# Designing a minibinder for a GyrI-like protein

The target is a GyrI-like small molecule binding domain-containing protein from Chloroflexota.

Target sequence: MNRSIEPTKLDLKTRLKHLYTNPLQEVVIVEVPTMQFLMLDGRGDPNTAQEYKDAIETLYTVAYTTKFLLKNEAALDYPVMPLEGLWWADGGREAPRENWQWTMMIMQPDCVTEVWFAEACRQAQRKKNPRALEKIRLGQFSEGTVAQIMHIGPFADEGPTLEKLDRFFVEHGYAFRGKHHEIYLNDLRRVASDKMRTIIRHPLDEEPFQNDDGWHRRRTVN

Starting binder sequence: MSDKVKKKFKRFVFLFQALIEQIKEAKKAYDNGNPEEFFEEFRIVLRLLERLIEIIEEFKEEE

In silico complex, binder last:
């Protein structure tokens, strides 16, 4: 057969626009469905830790290998979605960054099943064999109701943005749930730091006082 | 046996496994009563079948 098979394009950016944009720098509430992600867990300061650098390299290697595998074999073409991260630490946000734990992740469309993921990992191993390959997983993640806000600028300047988010929770009586979530909408290597766009997201609970689990006590005492 | 033949067979097995999974995804859409999703998923089934047919034809050409 002499004809090329034209790829079917999956416009993930348009379909998920409400999750990946925040055109006003105001807090908004969104409903986040269960989605699947390439994921790598680790620990350490993202500015200095080799484990973090290895995780990022591995995520992008597998994400692009998967994208081209599906394009070449299934004629499905989709964009590699932004890098995302979940962040937490014993002792909270004020803990030293070398003690911070993270899950770095890249969203994958539903057509990327375990069969495609396994083959992509085998190909990545043969080509580049990135250092975190044995730890990468394809996993589902559900956040539900979240609050999110756009931060424009360097990561070091997130303080005022986080204060807006904190005030929103206090003013509406919401409790923080789950983990701090960041979505990096552009590539630091390609844009000036004062033009970086990051969505800061946190899951919320509307009825946190139904059971006294200690979250409200810690917040009210401080 | 030829390294080309071994490589083609490995690709065939991988694509066959992907086809089985894709048929299951199309069936889930059918069972859920979602005809748009069913046709989207089934189109992928058909493209995987085209790839498998191409591999079979390549084996015949190497005889």
């Amino acid at each position: 057969m002499n004809r090329s098979i034209e790829p079917t394009k999956l416009d993930l950016k348009t379909r998920l626009k409400h999750l990946y944009t925040n055109p006003l720098q105001e807090v908004v509430i969104v409903e986040v469905p269960t989605m699947q992600f390439l994921m790598l867990d680790g620990r350490g300061d993202p500015n200095t830790a080799q484990e973090y650098k290895d995780a990022i390299e591995t995520l992008y290697t597998v994400a692009y290998t998967t994208k081209f595998l599906l394009k070449n074999e299934a004629a499905l073409d989709y964009p590699v979605m932004p890098l995302e991260g979940l962040w937490w630490a014993d002792g909270g946000r004020e803990a030293p960054r070398e003690n911070w734990q993270w899950t770095m992740m890249i969203m994958q469309p539903d057509c990327v099943t375990e069969v495609w993921f396994a083959e992509a990992c085998r190909q990545a191993q043969r080509k580049k064999n990135p250092r975190a390959l044995e730890k990468i997983r394809l996993g589902q993640f559900s956040e539900g109701t979240v609050a999110q806000i756009m931060h424009i600028g360097p990561f070091a300047d997130e303080g005022p943005t986080l204060e807006k988010l904190d005030r929103f929770f206090v003013e509406h009586g919401y409790a923080f749930r789950g983990k701090h979530h960041e979505i990096y909408l552009n590539d630091l290597r390609r844009v000036a730091s004062d033009k970086m766009r990051t969505i800061i997201r946190h899951p919320l609970d509307e009825e946190p006082f139904q059971n006294d689990d200690g979250w409200h006590r810690r917040r009210t005492v401080n | 046996m030829s390294d080309k033949v071994k490589k083609k067979f490995k690709r065939f097995v991988f694509l066959f496994q992907a086809l089985i999974e894709q048929i299951k995804e199309a069936k889930k859409a059918y069972d859920n009563g979602n005809p748009e999703e069913f046709f989207e998923e089934f189109r992928i089934v058909l493209r995987l079948l085209e790839r498998l047919i191409e591999i079979i034809e390549e084996f015949k050409e190497e005889e």

All structures and binding outcomes here are computed predictions, not laboratory measurements.

## Variant 1

Binder Phe14, in helix 1, rests against target Leu69, Val115, Trp116 and Glu119. Is Phe14→Glu expected to compromise binding?

Prediction: Yes, severely. No reliable bound arrangement emerges. Glutamate probably fails because it brings a negative charge onto a largely nonpolar patch, beside the target's own Glu119.

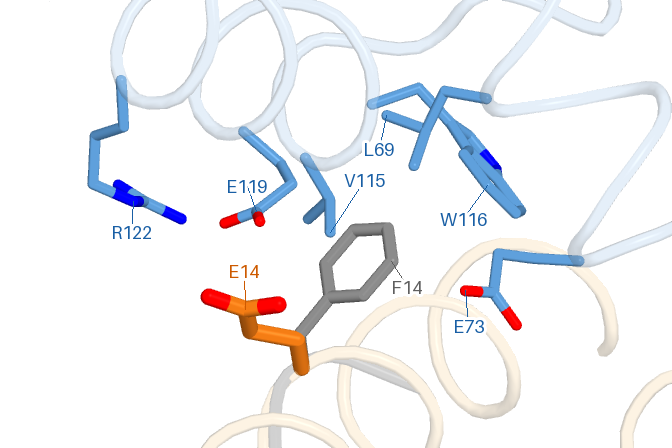
Phe14→Glu is overlaid on the earlier pose near target Leu69, Val115, Trp116 and Glu119, with the old side chain gray, the new one orange and target residues blue. Dashes in these pictures mark polar contacts in a single prediction; the description keeps to bonds found in a majority of the models.

## Variant 2

In helix 1, binder Arg11 forms a salt bridge with target Glu73, and Ala18 touches Trp116. In helix 2, Arg51 contacts target Glu73 and the Asn72 backbone, while Glu54 has no lasting partner. Could Arg11→Gln, Ala18→Asp, Arg51→His and Glu54→Leu give a tighter hold?

Prediction: No, a far looser hold, with no dependable pose. Removing positive charge near Glu73 and placing an acid against Trp116 are both plausible causes.

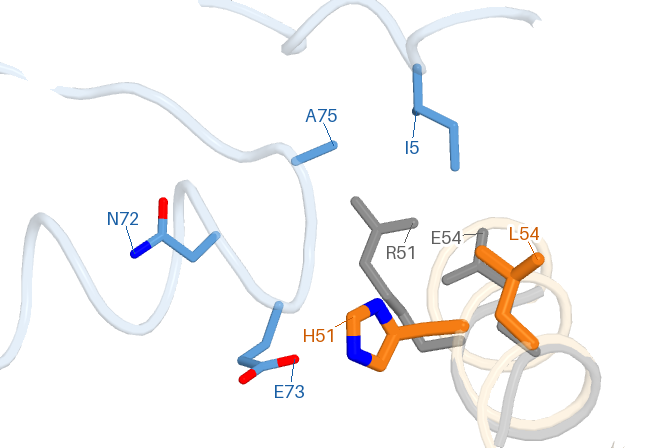
Arg51→His and Glu54→Leu are overlaid on the earlier pose near target Ile5, Asn72, Glu73 and Ala75.

## Variant 3

Binder Arg11 pairs with target Glu73, and Ile44, in helix 2, leans on Leu76. Would Arg11→Met with Ile44→Val count as affinity-maturing?

Prediction: No, affinity stays about flat, and the starting design is kept. Met11 finds no steady partner, Val44 grazes target Ala74, and Arg51 loses its bond to Asn72. New hydrogen bonds from binder Glu21 to target Val115, and from Gln22 to Cys111 and Trp116, may compensate.

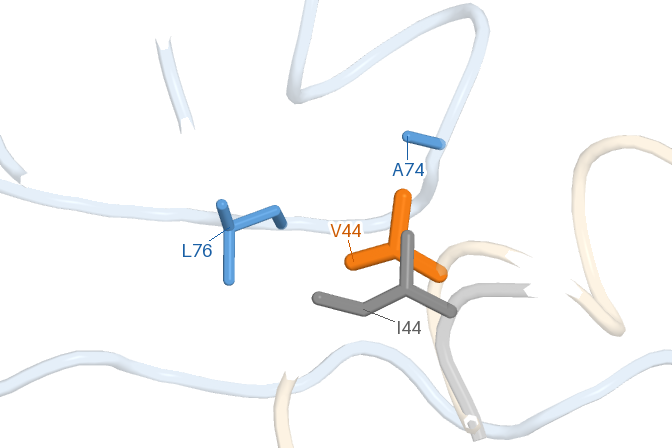
Ile44→Val is shown with target Ala74 and Leu76.

## Variant 4

Binder Phe14 sits among target Leu69, Val115, Trp116 and Glu119. Does Phe14→Tyr compromise modelled binding?

Prediction: Yes, badly, and the binder cannot be placed with confidence. Tyrosine adds only a hydroxyl, which suggests that this site has little room or tolerance for a polar group.

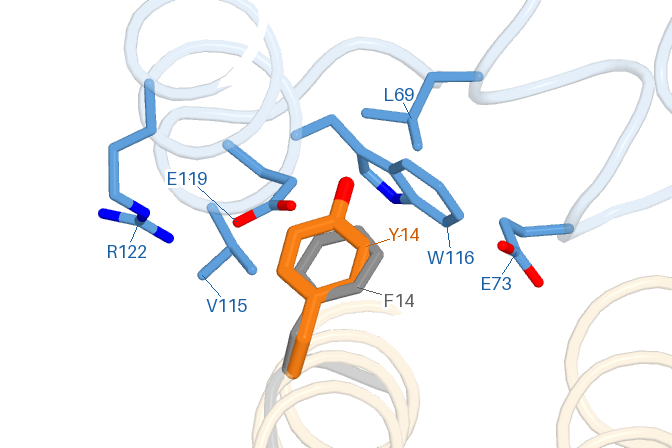
Phe14→Tyr is overlaid on the earlier pose near target Leu69, Val115, Trp116 and Glu119.

## Variant 5

Binder Glu36 and Glu62, both in helix 2, make no lasting target contact. Could Glu36→Lys and Glu62→Leu tighten the hold?

Prediction: Yes, a tighter hold, and both replacements are carried forward. Neither new residue engages the target, so contacts do not explain the gain. The binder's less negative overall charge may contribute.

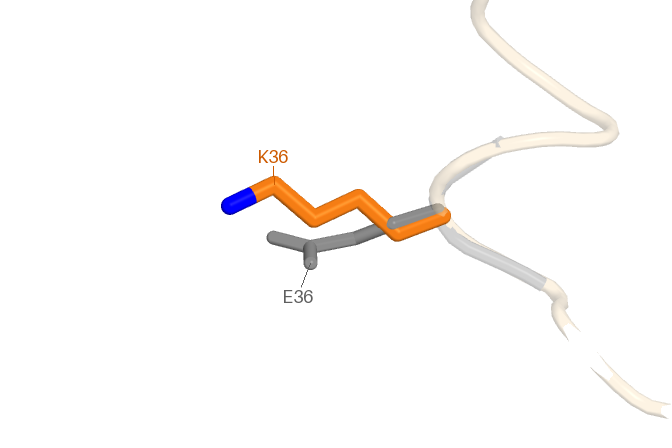
Glu36→Lys is shown with the old binder overlaid on the new pose and no target residue close enough to draw.

## Variant 6

In the best design so far, binder Leu15 in helix 1 touches target Glu73, and Arg43 in helix 2 touches Ile5. Would Leu15→Asn with Arg43→Thr mature affinity?

Prediction: No, the pair erodes affinity and is dropped. Asn15 only brushes target Glu73, and Thr43 only brushes Thr8. The binder shifts, taking its Ile44 off target Leu76 and bringing its Lys36 near the like-charged target Arg15. Despite new hydrogen bonds from binder Gln22, the smaller side chains probably support the interface less well.

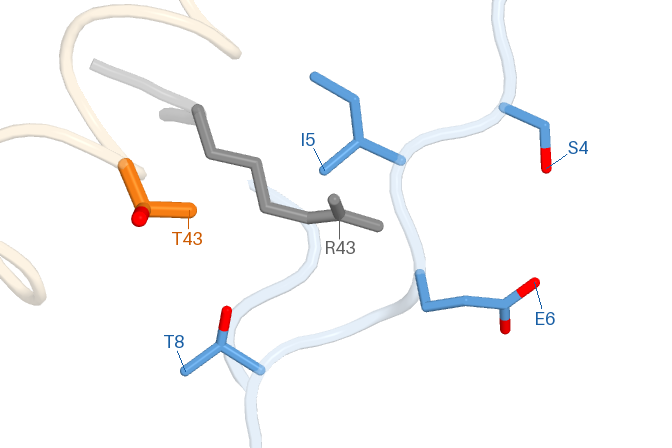
Arg43→Thr is shown with target Ser4, Ile5, Glu6 and Thr8.

## Variant 7

Binder Leu48, in helix 2, lies against target Trp116. Is Leu48→Ser expected to compromise binding?

Prediction: Yes, severely, leaving no credible pose. Small, polar serine probably cannot cover the tryptophan ring as leucine does, and it may also weaken packing between the binder's helices.

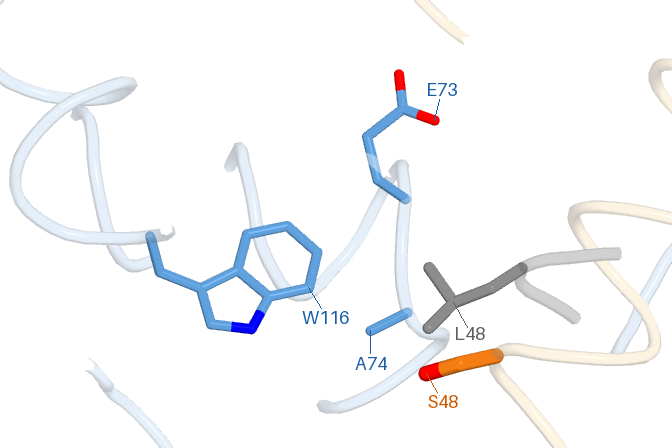
Leu48→Ser is shown with target Glu73, Ala74 and Trp116.

## Variant 8

Binder Ala29, in helix 1, has no steady target partner. Could Ala29→Tyr give a tighter hold?

Prediction: Yes, the hold tightens, making this the best design so far. Tyr29 hydrogen-bonds to target Asp110. Binder Glu21 gains backbone bonds to target Glu114 and Val115, and Gln22 to Cys111, although Arg47 loses one to Asn72. The longer side chain may help settle helix 1 against this loop.

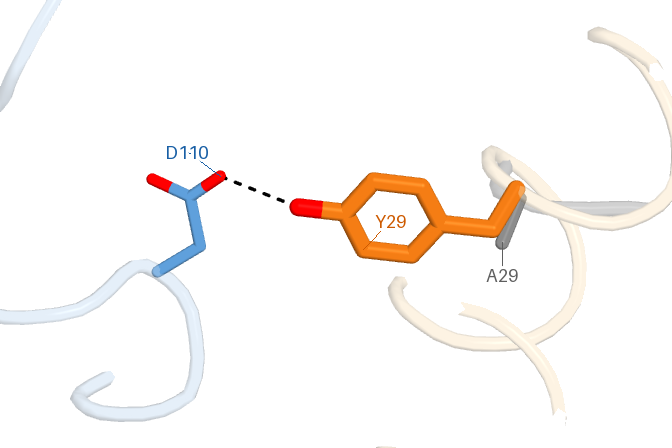
Ala29→Tyr is shown with target Asp110, the old binder overlaid on the new pose.

## Variant 9

Binder Phe14 contacts target Val115, Trp116 and Glu119, while Gln22, also in helix 1, hydrogen-bonds to Trp116 and the Cys111 backbone. Would Phe14→Asn with Gln22→Gly be affinity-maturing?

Prediction: No, affinity falls sharply, and no trustworthy pose remains. Asparagine lacks the nonpolar ring, while glycine gives up the side-chain bonds and tends to destabilize helices. Either could be responsible.

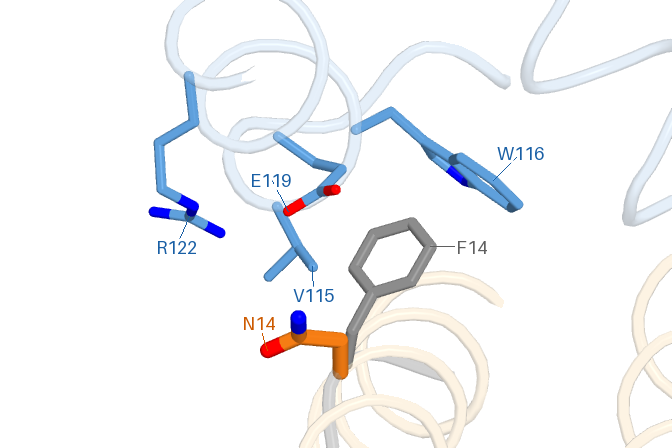
Phe14→Asn is overlaid on the earlier pose near target Val115, Trp116, Glu119 and Arg122.

## Variant 10

Binder Glu40, in helix 2, forms a salt bridge with target Arg15. Does Glu40→Leu compromise modelled binding?

Prediction: It doesn't; it strengthens it, and Leu40 is kept. The leucine nestles against target Thr8 and Leu10, while binder Glu37 takes over the bridge to Arg15. Binder Leu46 also meets target Ile5, though Arg43 loses packing against Thr8. The design probably benefits from adding nonpolar contact while retaining a charge pair.

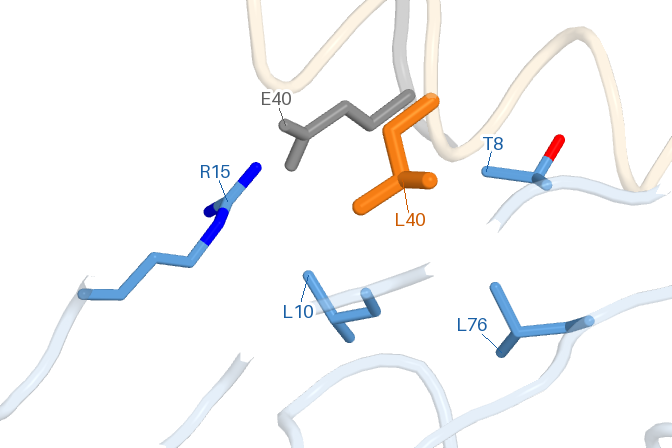
Glu40→Leu is shown with target Thr8, Leu10, Arg15 and Leu76.

## Variant 11

Along binder helix 2, Leu40 touches target Thr8 and Leu10, and Arg43 hydrogen-bonds to Thr8. Arg47 bonds to the Ile5 and Glu6 backbone and lies along Ile5, Ala74 and Ala75. Arg51 bonds to the Asn72 and Glu73 backbone and pairs with Glu73's charge. Could Leu40→Tyr, Arg43→Thr, Arg47→Ser and Arg51→Ile tighten the hold?

Prediction: No, it becomes much looser. The binder moves, putting Tyr40 on target Lys13, Thr43 on Asn186, Ser47 faintly against Tyr60 and Asp187, and Ile51 on Ile56, Glu57 and Tyr60. Losing these arginines together may unmoor helix 2, but no single replacement can be blamed.

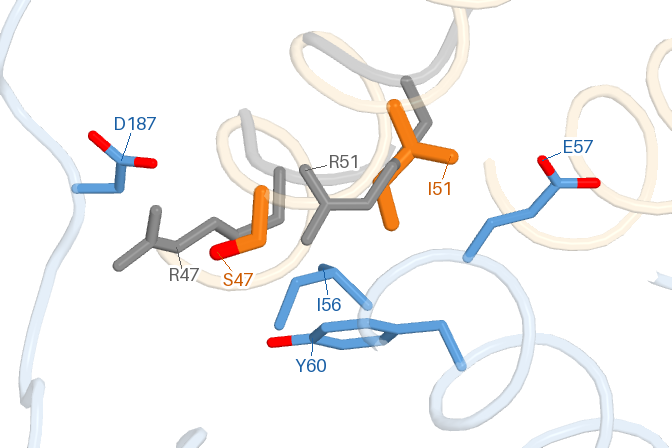
Arg47→Ser and Arg51→Ile are shown with target Ile56, Glu57, Tyr60 and Asp187, the old binder overlaid on the new pose.

## Variant 12

In binder helix 1, Val5 has no steady partner, Arg11 pairs with target Glu73, and Tyr29 bonds to Asp110. In helix 2, Leu46 touches target Ile5. Would Val5→Ile, Arg11→Tyr, Tyr29→Gln and Leu46→Lys mature affinity?

Prediction: Yes, affinity improves, and all four are carried forward. Tyr11 both hydrogen-bonds to target Glu73 and rests against it. Binder Ile5, Gln29 and Lys46 make no lasting contact, and Glu21 loses its bonds to target Thr113, Glu114 and Val115. Tyrosine's combination of ring and hydroxyl may help, but its contribution is not isolated.

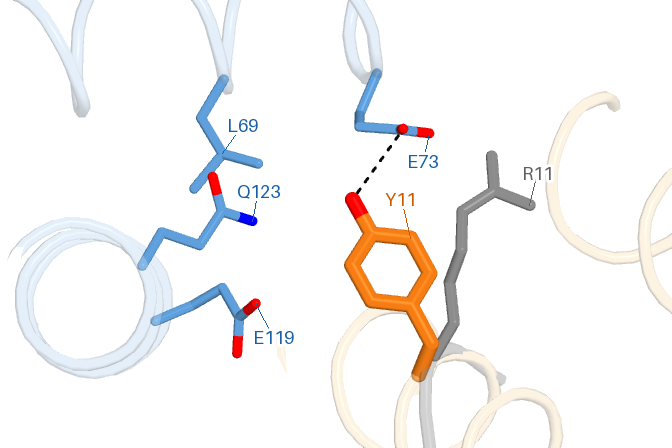
Arg11→Tyr is shown with target Leu69, Glu73, Glu119 and Gln123.

## Variant 13

Binder Gln22 hydrogen-bonds to target Trp116 and the Cys111 backbone. Is Gln22→Tyr expected to compromise binding?

Prediction: Yes, heavily. Tyr22 presses against Trp116 but makes neither bond. Some contacts appear elsewhere, yet binder Glu37, Leu40 and Glu41 lose target Arg15, Leu10 and Cys111, respectively. The bulky ring probably disturbs a spot better suited to a slender amide.

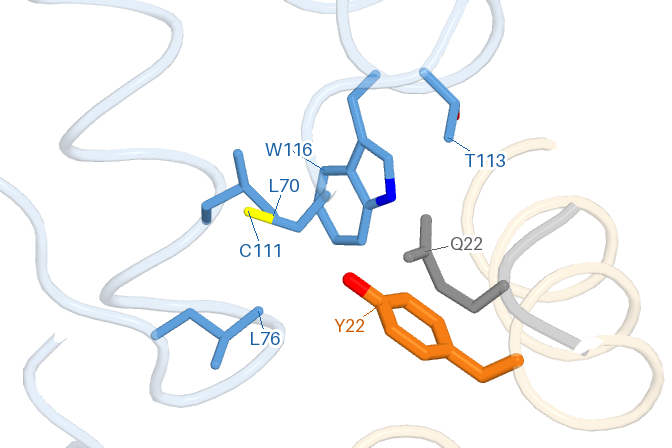
Gln22→Tyr is shown with target Leu70, Leu76, Cys111, Thr113 and Trp116.

## Variant 14

Binder Ile44 touches target Ala74 and Cys111, Arg47 lies along Ile5, Ala74 and Ala75, and Leu48 meets Trp116. Binder Glu54 has no steady partner. Could Ile44→Asp, Arg47→Lys, Leu48→Ala and Glu54→Ser give a tighter hold?

Prediction: No, a far looser one, without a reliable pose. Shrinking Leu48 echoes variant 7, and aspartate brings charge to a nonpolar contact, though their effects cannot be separated here.

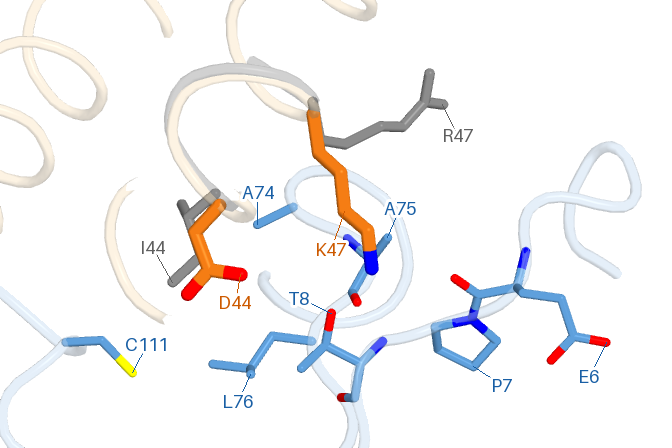
Arg47→Lys and Ile44→Asp are overlaid on the earlier pose near target Thr8, Ala74, Ala75, Leu76 and Cys111.

## Variant 15

Binder Arg47 stretches across target Ile5, Ala74 and Ala75. Would Arg47→Asn be affinity-maturing?

Prediction: No, affinity stays roughly level, and Arg47 remains. Asn47 touches target Ala74 and hydrogen-bonds to its backbone. Binder Leu15 gains contact with target Trp116, while Glu37 loses its bridge to Arg15. These exchanges may balance out, suggesting that position 47 need not be charged.

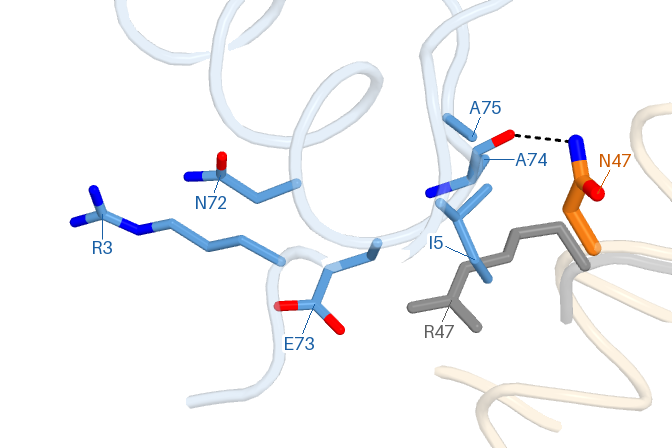
Arg47→Asn is shown with target Ile5, Glu73, Ala74 and Ala75.

## Variant 16

Binder Arg47 contacts target Ile5, Ala74 and Ala75, while Glu50, a helical turn away, has no lasting partner. Does Arg47→Asn with Glu50→Arg compromise modelled binding?

Prediction: No, binding is about unchanged, and neither replacement is adopted. Asn47 again bonds to target Ala74, and binder Leu15 again meets Trp116. Arg50 merely skims target Ile5, probably too lightly to matter.

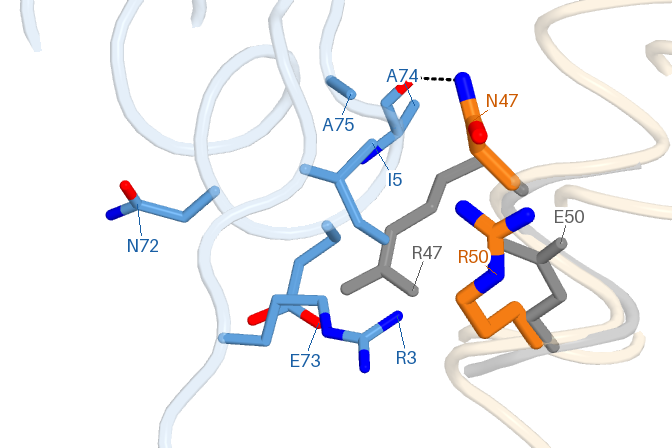
Arg47→Asn and Glu50→Arg are shown with target Arg3, Ile5, Glu73, Ala74 and Ala75.

## The final design

Variant 12 is the best overall, with a confidently modelled interface and far better predicted binding than the start. Its net replacements are Val5→Ile, Arg11→Tyr, Ala29→Gln, Glu36→Lys, Glu40→Leu, Leu46→Lys and Glu62→Leu.

Final binder sequence: MSDKIKKKFKYFVFLFQALIEQIKEAKKQYDNGNPKEFFLEFRIVKRLLERLIEIIEEFKELE

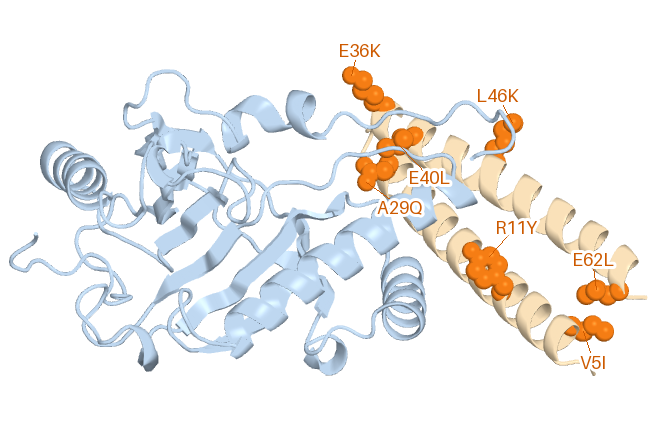
The final complex shows the target in pale blue and the binder in pale orange, with side chains that differ from the start as orange spheres.

## What this target wants

The predictions favor a nonpolar center around target Leu69, Val115 and Trp116, covered by binder Phe14 and Leu48 with Ala18 alongside. They also favor leucine at binder position 40 against target Leu10, and glutamine at 22 to hydrogen-bond with Trp116 and the Cys111 backbone.

Around this center, the best model has binder Tyr11, Leu15 and Arg51 at target Glu73, Glu37 at Arg15, Arg43 at Thr8, and Ile44 at Ala74 and Cys111. Support for these individual choices is less direct. Position 47 accepts arginine or asparagine, and position 29 need not retain its bond to target Asp110.

The predictions argue against charge or even an added hydroxyl at binder position 14, a small side chain at 48, and a bulky ring at 22. Combinations that put an acid at 18 or 44, or remove several interface arginines at once, also fare poorly.